Student: The target is a RelE/ParE family toxin from a type II toxin-antitoxin system of Embleya. Its sequence is: MARYRVQFTDSAENNIAKLPATRQRQIKSAADSALGSDPYGNGSSSVRGNRDRRDVTLANAILTYEVSPNVVVVTVVQVVAPFG

The binder is a nanobody, starting from this sequence: QVQLVESGGGLVQPGGSLRLSCAASGFTFEDYEYLILGWFRQAPGQGLEAVAAIVASFDQGYYADSVKGRFTISRDNSKNTLYLQMNSLRAEDTAVYYCAASKDSIEFDPSDADYWGQGTLVTVSS

Predicted complex (target, then binder):
């Protein structure tokens, strides 16, 4: 599978910015590694039956993201970190 | 109109198990895409501590380090009910446990919770 470029929307960046700097680095690194390698794996699930809109738990946070396979990009649209 | 009602607390010996329930009314878990449901606890003389949380649309639970591997959070959307299975209970788990819901936060924190239950006492003692 091709390696995906992982990017974050302004909204997802705002979510992450509320967390300590160490957590921000952990989440971004985990997203780049896991979603860049396999955006459909990692125990992720489709959102409302859309294969290309997915949720995954990485680095103790939930990431919601969209996969654009034609351009090989993952776009993280929301991050929820219940325990920071 | 919104109500969260906890049940299942009580006295249990160390190493024992309890299952807490939290029945919601006045809204459904499916009303919100990113509703965070969870449990706080407050031991005597202590502040509130987040124990476990789950986002209502997902199956994965999130836990405080002190309870990982012993507690399991889950929910049943058809019964509009949140659960906490507490195994291998220890004296330090003694607290009043509160069910709570946050509809507009990315973290499960007492200052962000919109709805609260009245609490159920769990006592772990010989």
């Amino acid at each position: 599978m091709a390696r995906y470029r992982v990017q974050f929307t302004d909204s997802a960046e705002n979510n992450i910015a509320k967390l300590p700097a160490t957590r921000q680095r952990q989440i971004k690194s985990a997203a780049d590694s896991a979603l860049g390698s396999d955006p459909y794996g990692n125990g992720s699930s489709s959102v409302r039956g859309n294969r290309d809109r997915r949720d995954v738990t990485l680095a103790n946070a939930i990431l919601t993201y969209e996969v654009s396979p034609n351009v090989v990009v993952v776009t993280v649209v929301q991050v929820v970190a219940p325990f920071g | 109109q919104v109500q969260l009602v906890e049940s299942g607390g009580g006295l249990v010996q160390p190493g024992g198990s309890l299952r807490l329930s939290c029945a919601a009314s006045g809204f459904t878990f499916e009303d919100y895409e990113y509703l965070i449901l969870g449990w706080f606890r407050q031991a005597p003389g202590q502040g509130l501590e987040a124990v476990a949380a789950i986002v209502a649309s997902f199956d994965q639970g999130y836990y405080a380090d002190s309870v990982k591997g012993r507690f399991t959070i889950s929910r049943d959307n058809s019964k509009n009910t949140l659960y906490l299975q507490m195994n291998s209970l220890r004296a330090e788990d003694t607290a009043v446990y509160y069910c709570a819901a946050s509809k507009d936060s990315i973290e499960f924190d007492p200052s962000d919770a919109d709805y609260w239950g009245q609490g159920t006492l769990v006592t772990v003692s010989s």

Where does it sit on the toxin?

Tutor: It covers a strand surface that includes target D55, I62, Q78 and V80, the tail through P82 and F83, and a patch around N15 and L19. Every structure and outcome here is computed, with no laboratory measurement behind it.

Student: The first trial is I106->V in CDR3. The isoleucine rests against target N15 and L19 and shares a backbone hydrogen bond with A81. Does the change strengthen or weaken the complex?

Tutor: It is predicted to strengthen it, so this variant becomes the incumbent, the design that further changes build on. Valine keeps those contacts and adds target K18. Being one carbon smaller, it may settle more comfortably beside the helix.

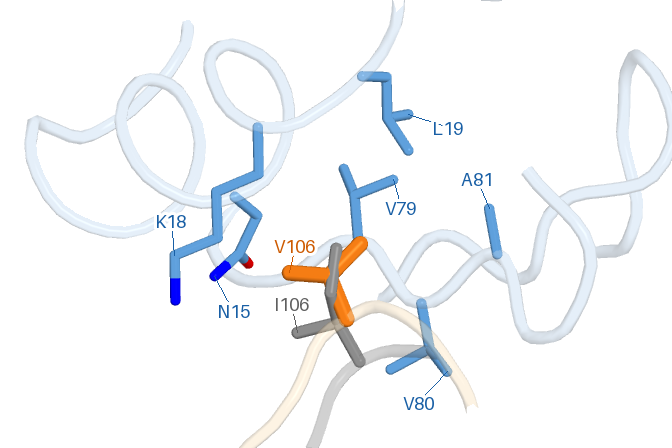
I106->V, with the old side chain gray, the new one orange, and target residues including N15, K18, L19 and A81 blue. Only one of the repeated predictions is pictured each time, with dashes for its possible hydrogen bonds; the discussion ignores those that don't recur across predictions.

Student: In CDR2, V55 leans on target I62. Is V55->F worth synthesizing if my goal is tighter binding?

Tutor: No, it is predicted to bind far worse. No reliable binding arrangement emerges, so there are no new contacts to read. The ring may be too large for the space beside target I62.

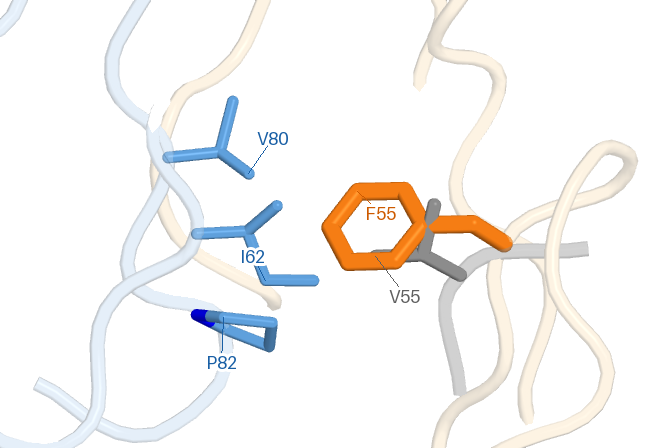
V55->F with target I62, V80 and P82.

Student: Binder A53, also in CDR2, touches target F83. Does A53->F lose or gain affinity relative to the incumbent?

Tutor: It loses a great deal of predicted affinity, and the nanobody can no longer be placed with confidence. Alanine probably leaves room for the target's ring, which a second ring would compete for.

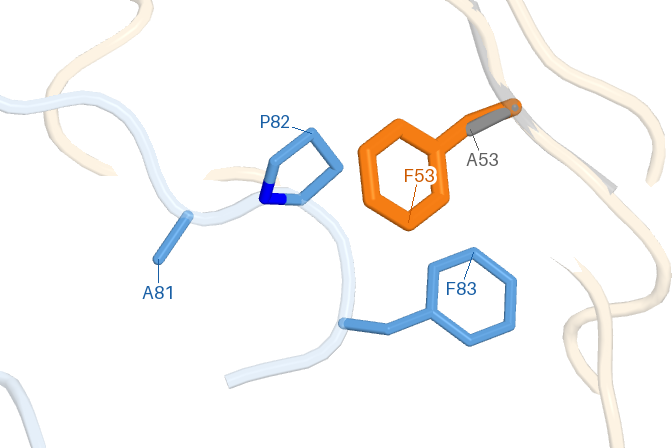
A53->F laid onto the earlier design's pose, with target A81, P82 and F83.

Student: I36 in CDR1 lies against target V80. Does I36->Y weaken binding?

Tutor: Yes, the prediction is much weaker binding, with no dependable structure for the complex. A long ring with a polar tip likely fits poorly where a branched hydrocarbon meets the target's valine.

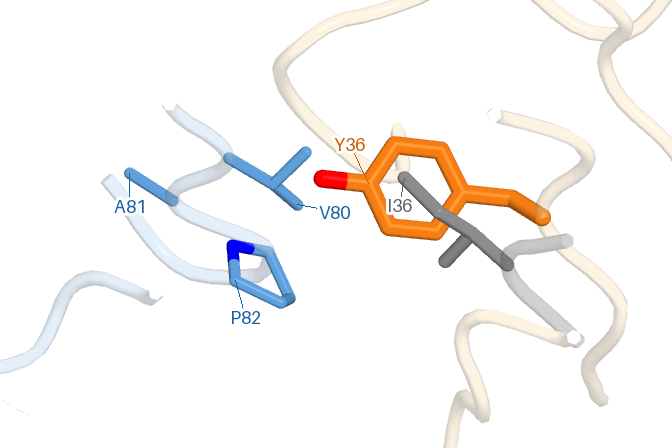
I36->Y with target V80, A81 and P82.

Student: F108 in CDR3 rests on target P82 and forms a backbone hydrogen bond with it. Does F108->L strengthen or weaken the complex?

Tutor: It greatly weakens the modelled complex. Leucine keeps the hydrogen bond but loses the packing, and binder V106 and E107 both lose target L19. Aromatic rings stack well on proline, and this one may also hold the neighboring loop in place.

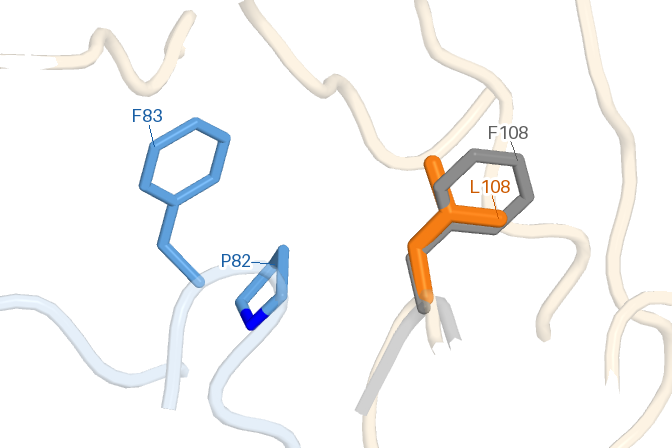
F108->L with target P82 and F83.

Student: In the incumbent, Y34 of CDR1 hydrogen-bonds to target T64 and presses against T64 and Q78. Is Y34->H worth making for tighter binding?

Tutor: Yes, likely worth it: predicted binding improves, and the change joins V106 in the incumbent. Histidine hydrogen-bonds to target D55, T64 and Q78 while touching Q78 and V80. Its compact ring, able to donate and accept hydrogen bonds, seems better matched to this polar cluster.

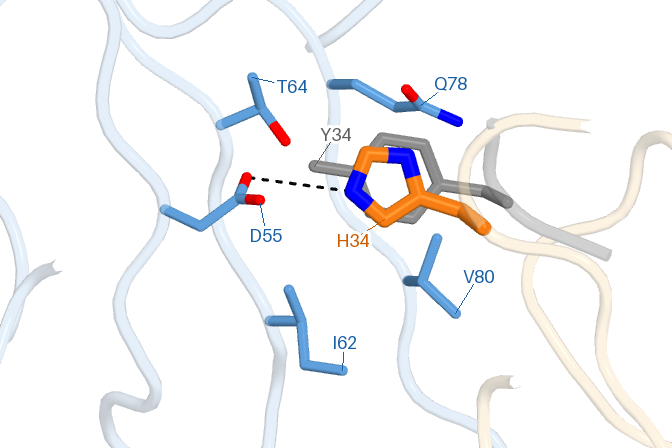
Y34->H with target D55, T64, Q78 and V80.

Student: F58 in CDR2 lies across target D55 and I62. Does F58->K gain or lose affinity?

Tutor: It loses predicted affinity. Lysine still touches target D55 and forms a salt bridge with it, but gives up I62. The charge pair probably does not repay the lost hydrophobic contact.

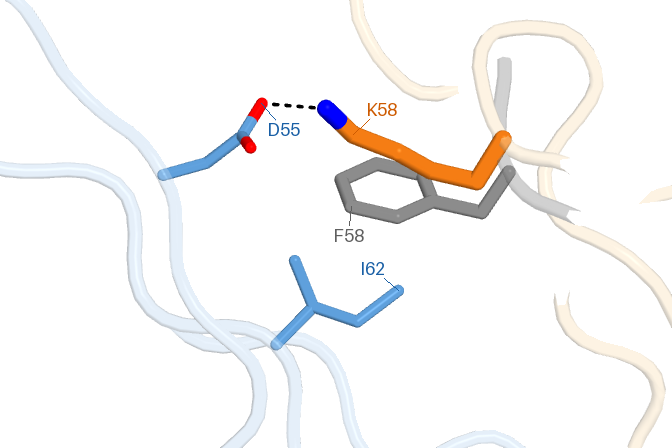
F58->K with target D55 and I62.

Student: S105 in CDR3 only grazes target V80. Does S105->R weaken binding?

Tutor: Yes, it is expected to. Arginine brings its positive charge close to target K18. Repulsion may contribute, though the extra bulk could matter too.

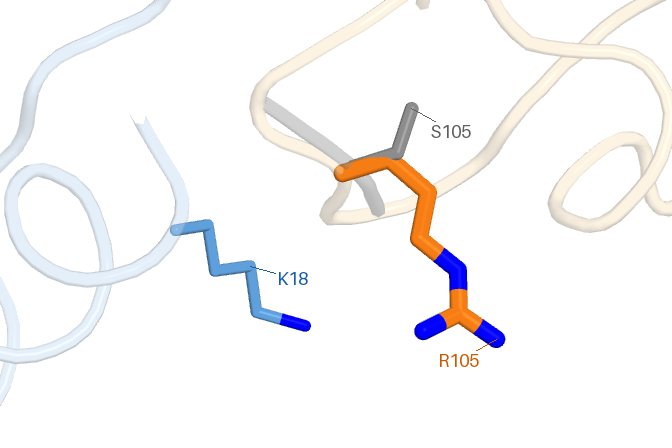
S105->R with target K18.

Student: Binder I36 still meets target V80. Does I36->F make the complex stronger or weaker?

Tutor: Much weaker in the prediction, which finds no trustworthy placement. Phenylalanine lacks tyrosine's hydroxyl yet also fares badly, pointing to ring size or shape as the likely problem.

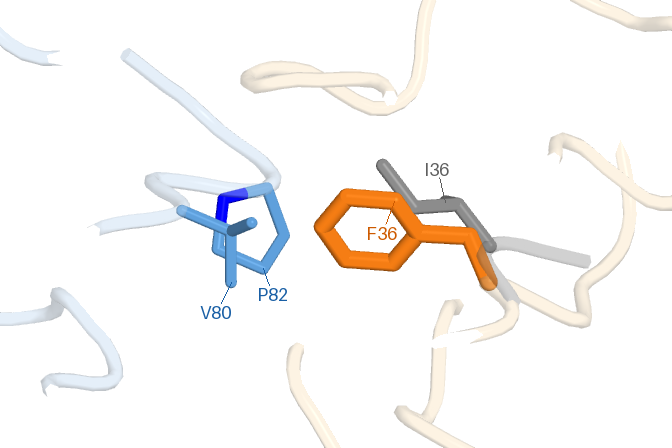
I36->F with target V80 and P82.

Student: E107 in CDR3 contacts target L19 and G84. Is E107->L worth synthesizing for a tighter complex?

Tutor: Yes, computed binding is better, and the incumbent now carries L107 with H34 and V106. Leucine keeps target L19 and drops G84. Elsewhere, binder I36 gains target P82, while binder V106 loses target L19. A nonpolar side chain plausibly suits the target's leucine better than a carboxylate does.

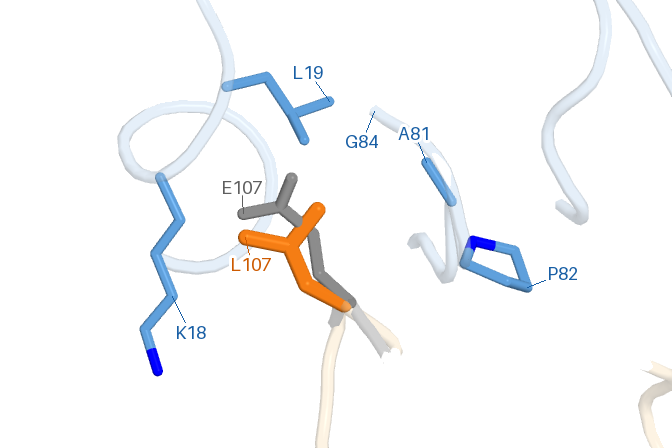
E107->L with target K18, L19, P82 and G84.

Student: With binder L107 against target L19, does L107->F lose or gain affinity?

Tutor: It loses modelled affinity, although the ring reaches target K18 and G84 as well as L19. The contacts do not explain the loss; perhaps the rigid ring is harder to accommodate.

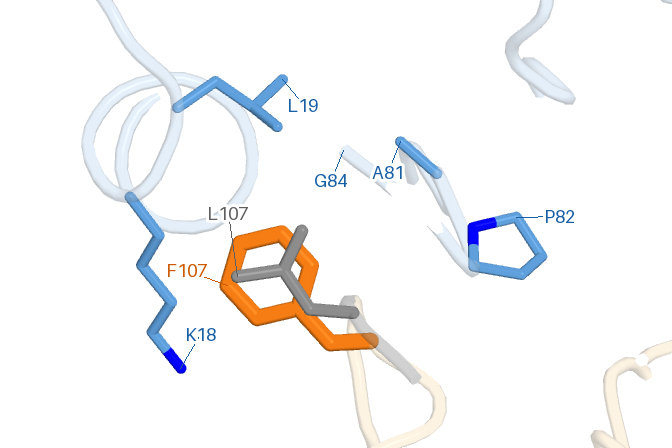
L107->F with target K18, L19 and G84.

Student: Binder S105 still only brushes target V80. Does S105->I weaken binding?

Tutor: Yes, predicted binding falls sharply. Isoleucine also scarcely meets target V80, so the contacts offer no explanation. Since arginine loses too, the loop may need a small residue here to keep its shape.

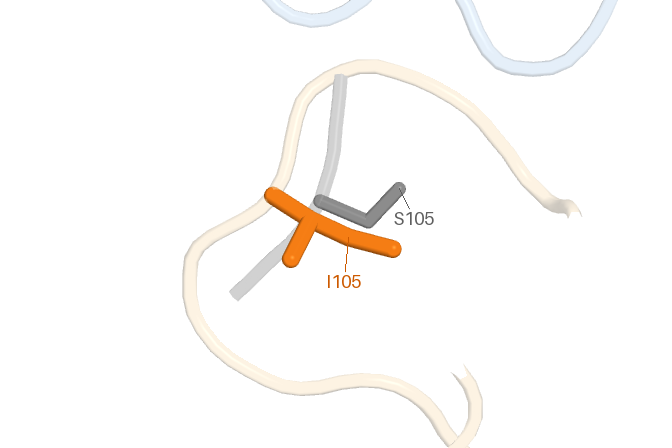
S105->I, with no target residue close enough to be drawn.

Student: Binder V106 now touches target N15 and K18, with its backbone bonded to A81. Does going back with V106->I strengthen or weaken the complex?

Tutor: It weakens the predicted complex, so valine stays. Isoleucine retains those contacts and adds target L19, V79 and V80, but touching more need not mean fitting better. The result agrees with the first trial and may reflect crowding.

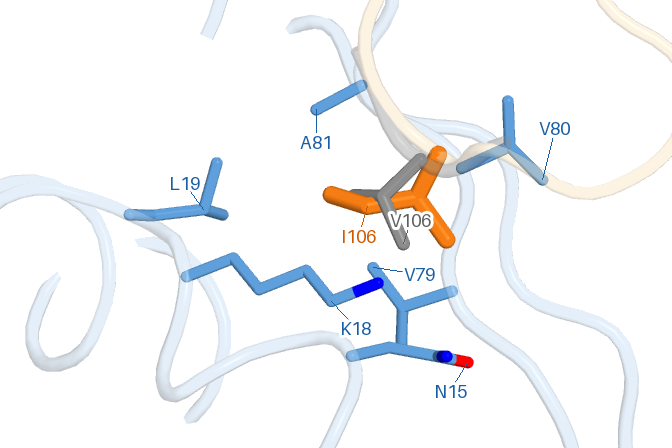
V106->I with target N15, K18, L19, V79, V80 and A81.

Student: From that same valine beside target N15 and K18, is V106->Y worth making for tighter binding?

Tutor: No, it is expected to bind far worse. Tyrosine keeps target N15 and the A81 bond but trades K18 for Q78 and V80. Binder H34 loses target V80, binder I36 loses target P82, and binder Q60 loses its hydrogen bond to target N60. The large ring seems to shift the wider interface.

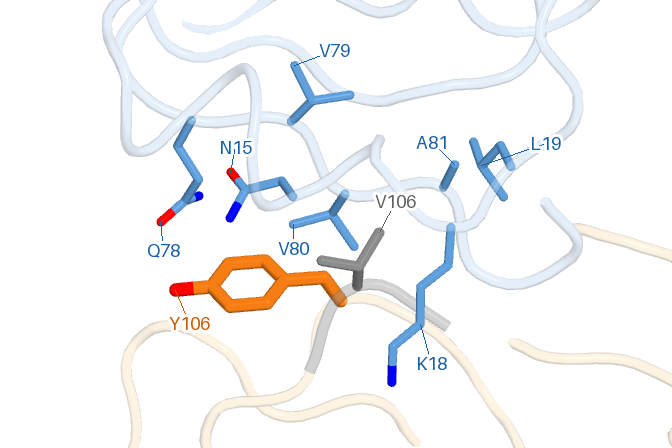
V106->Y with target N15, K18, Q78, V80 and A81.

Student: Binder Y62 in CDR2 spans target N60, P82 and F83. Does Y62->N gain or lose affinity against the incumbent?

Tutor: It suffers a large predicted loss. Asparagine still touches target P82 and F83 but not N60, and binder H34, I36 and Q60 lose the same contacts as in the previous trial. The broad tyrosine ring may brace the target's loop and tail together.

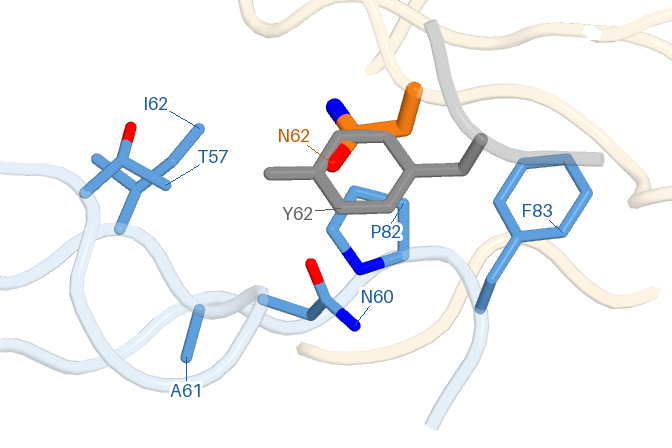
Y62->N with target N60, P82 and F83.

Student: Binder A53 remains next to target F83. Does A53->M weaken binding?

Tutor: Yes, severely in the prediction, and the complex has no convincing geometry. Even a flexible side chain appears too large here.

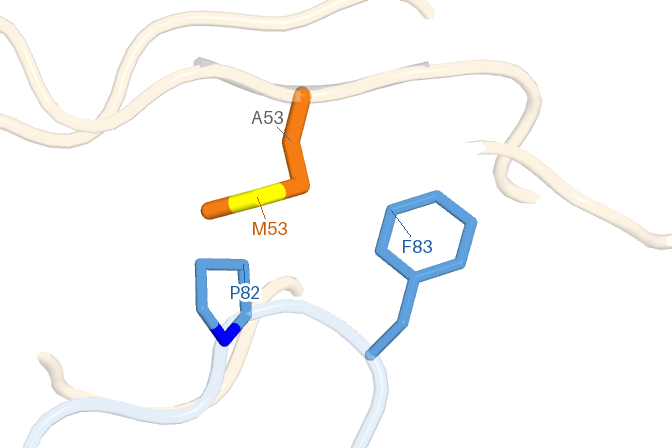
A53->M laid onto the earlier design's pose, with target P82 and F83.

Student: At that same contact with target F83, does A53->Y strengthen or weaken the complex?

Tutor: It is predicted to weaken it greatly, again leaving the placement uncertain. Like phenylalanine and methionine, tyrosine probably takes space that the target's ring needs.

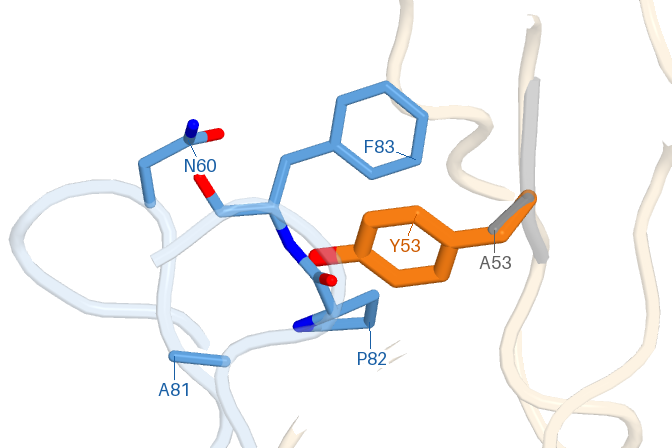
A53->Y laid onto the earlier design's pose, with target N60, P82 and F83.

Student: Which design comes out best overall?

Tutor: The one carrying Y34->H + I106->V + E107->L. It is predicted to bind far better than the starting nanobody, with a confidently modelled interface. Its sequence is: QVQLVESGGGLVQPGGSLRLSCAASGFTFEDYEHLILGWFRQAPGQGLEAVAAIVASFDQGYYADSVKGRFTISRDNSKNTLYLQMNSLRAEDTAVYYCAASKDSVLFDPSDADYWGQGTLVTVSS

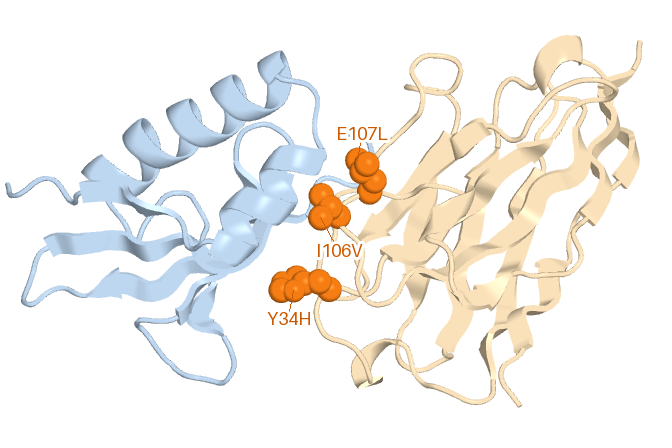
The whole final complex, with the target pale blue, the binder pale orange, and side chains that differ from the start as orange spheres.

Student: What does this target want from a binder?

Tutor: The predictions favor a close fit around the target's tail. Binder Y62 and F108 supply aromatic rings against target P82 and F83, while the small binder residues A50 and A53 flank F83. The backbone at binder positions 106 and 108 hydrogen-bonds to target A81 and P82.

Over the strands, they favor histidine at binder position 34 for the polar cluster of target D55, T64 and Q78. Branched hydrocarbons suit binder positions 36 and 55, with isoleucine on target V80 and valine on target I62. Binder F58 also covers that isoleucine, and binder Q60 bonds to target N60 in the nearby loop. Beside target N15, K18 and L19, the preferred binder pair is V106 and L107, both nonpolar and modest in size.

The predictions disfavor bulkier residues at binder positions 36, 53, 55, 105 and 106, phenylalanine at 107, and giving up the rings at 58, 62 or 108. A new salt bridge or a longer set of contacts is no guarantee of better predicted binding; matching each side chain to the available space seems to matter more.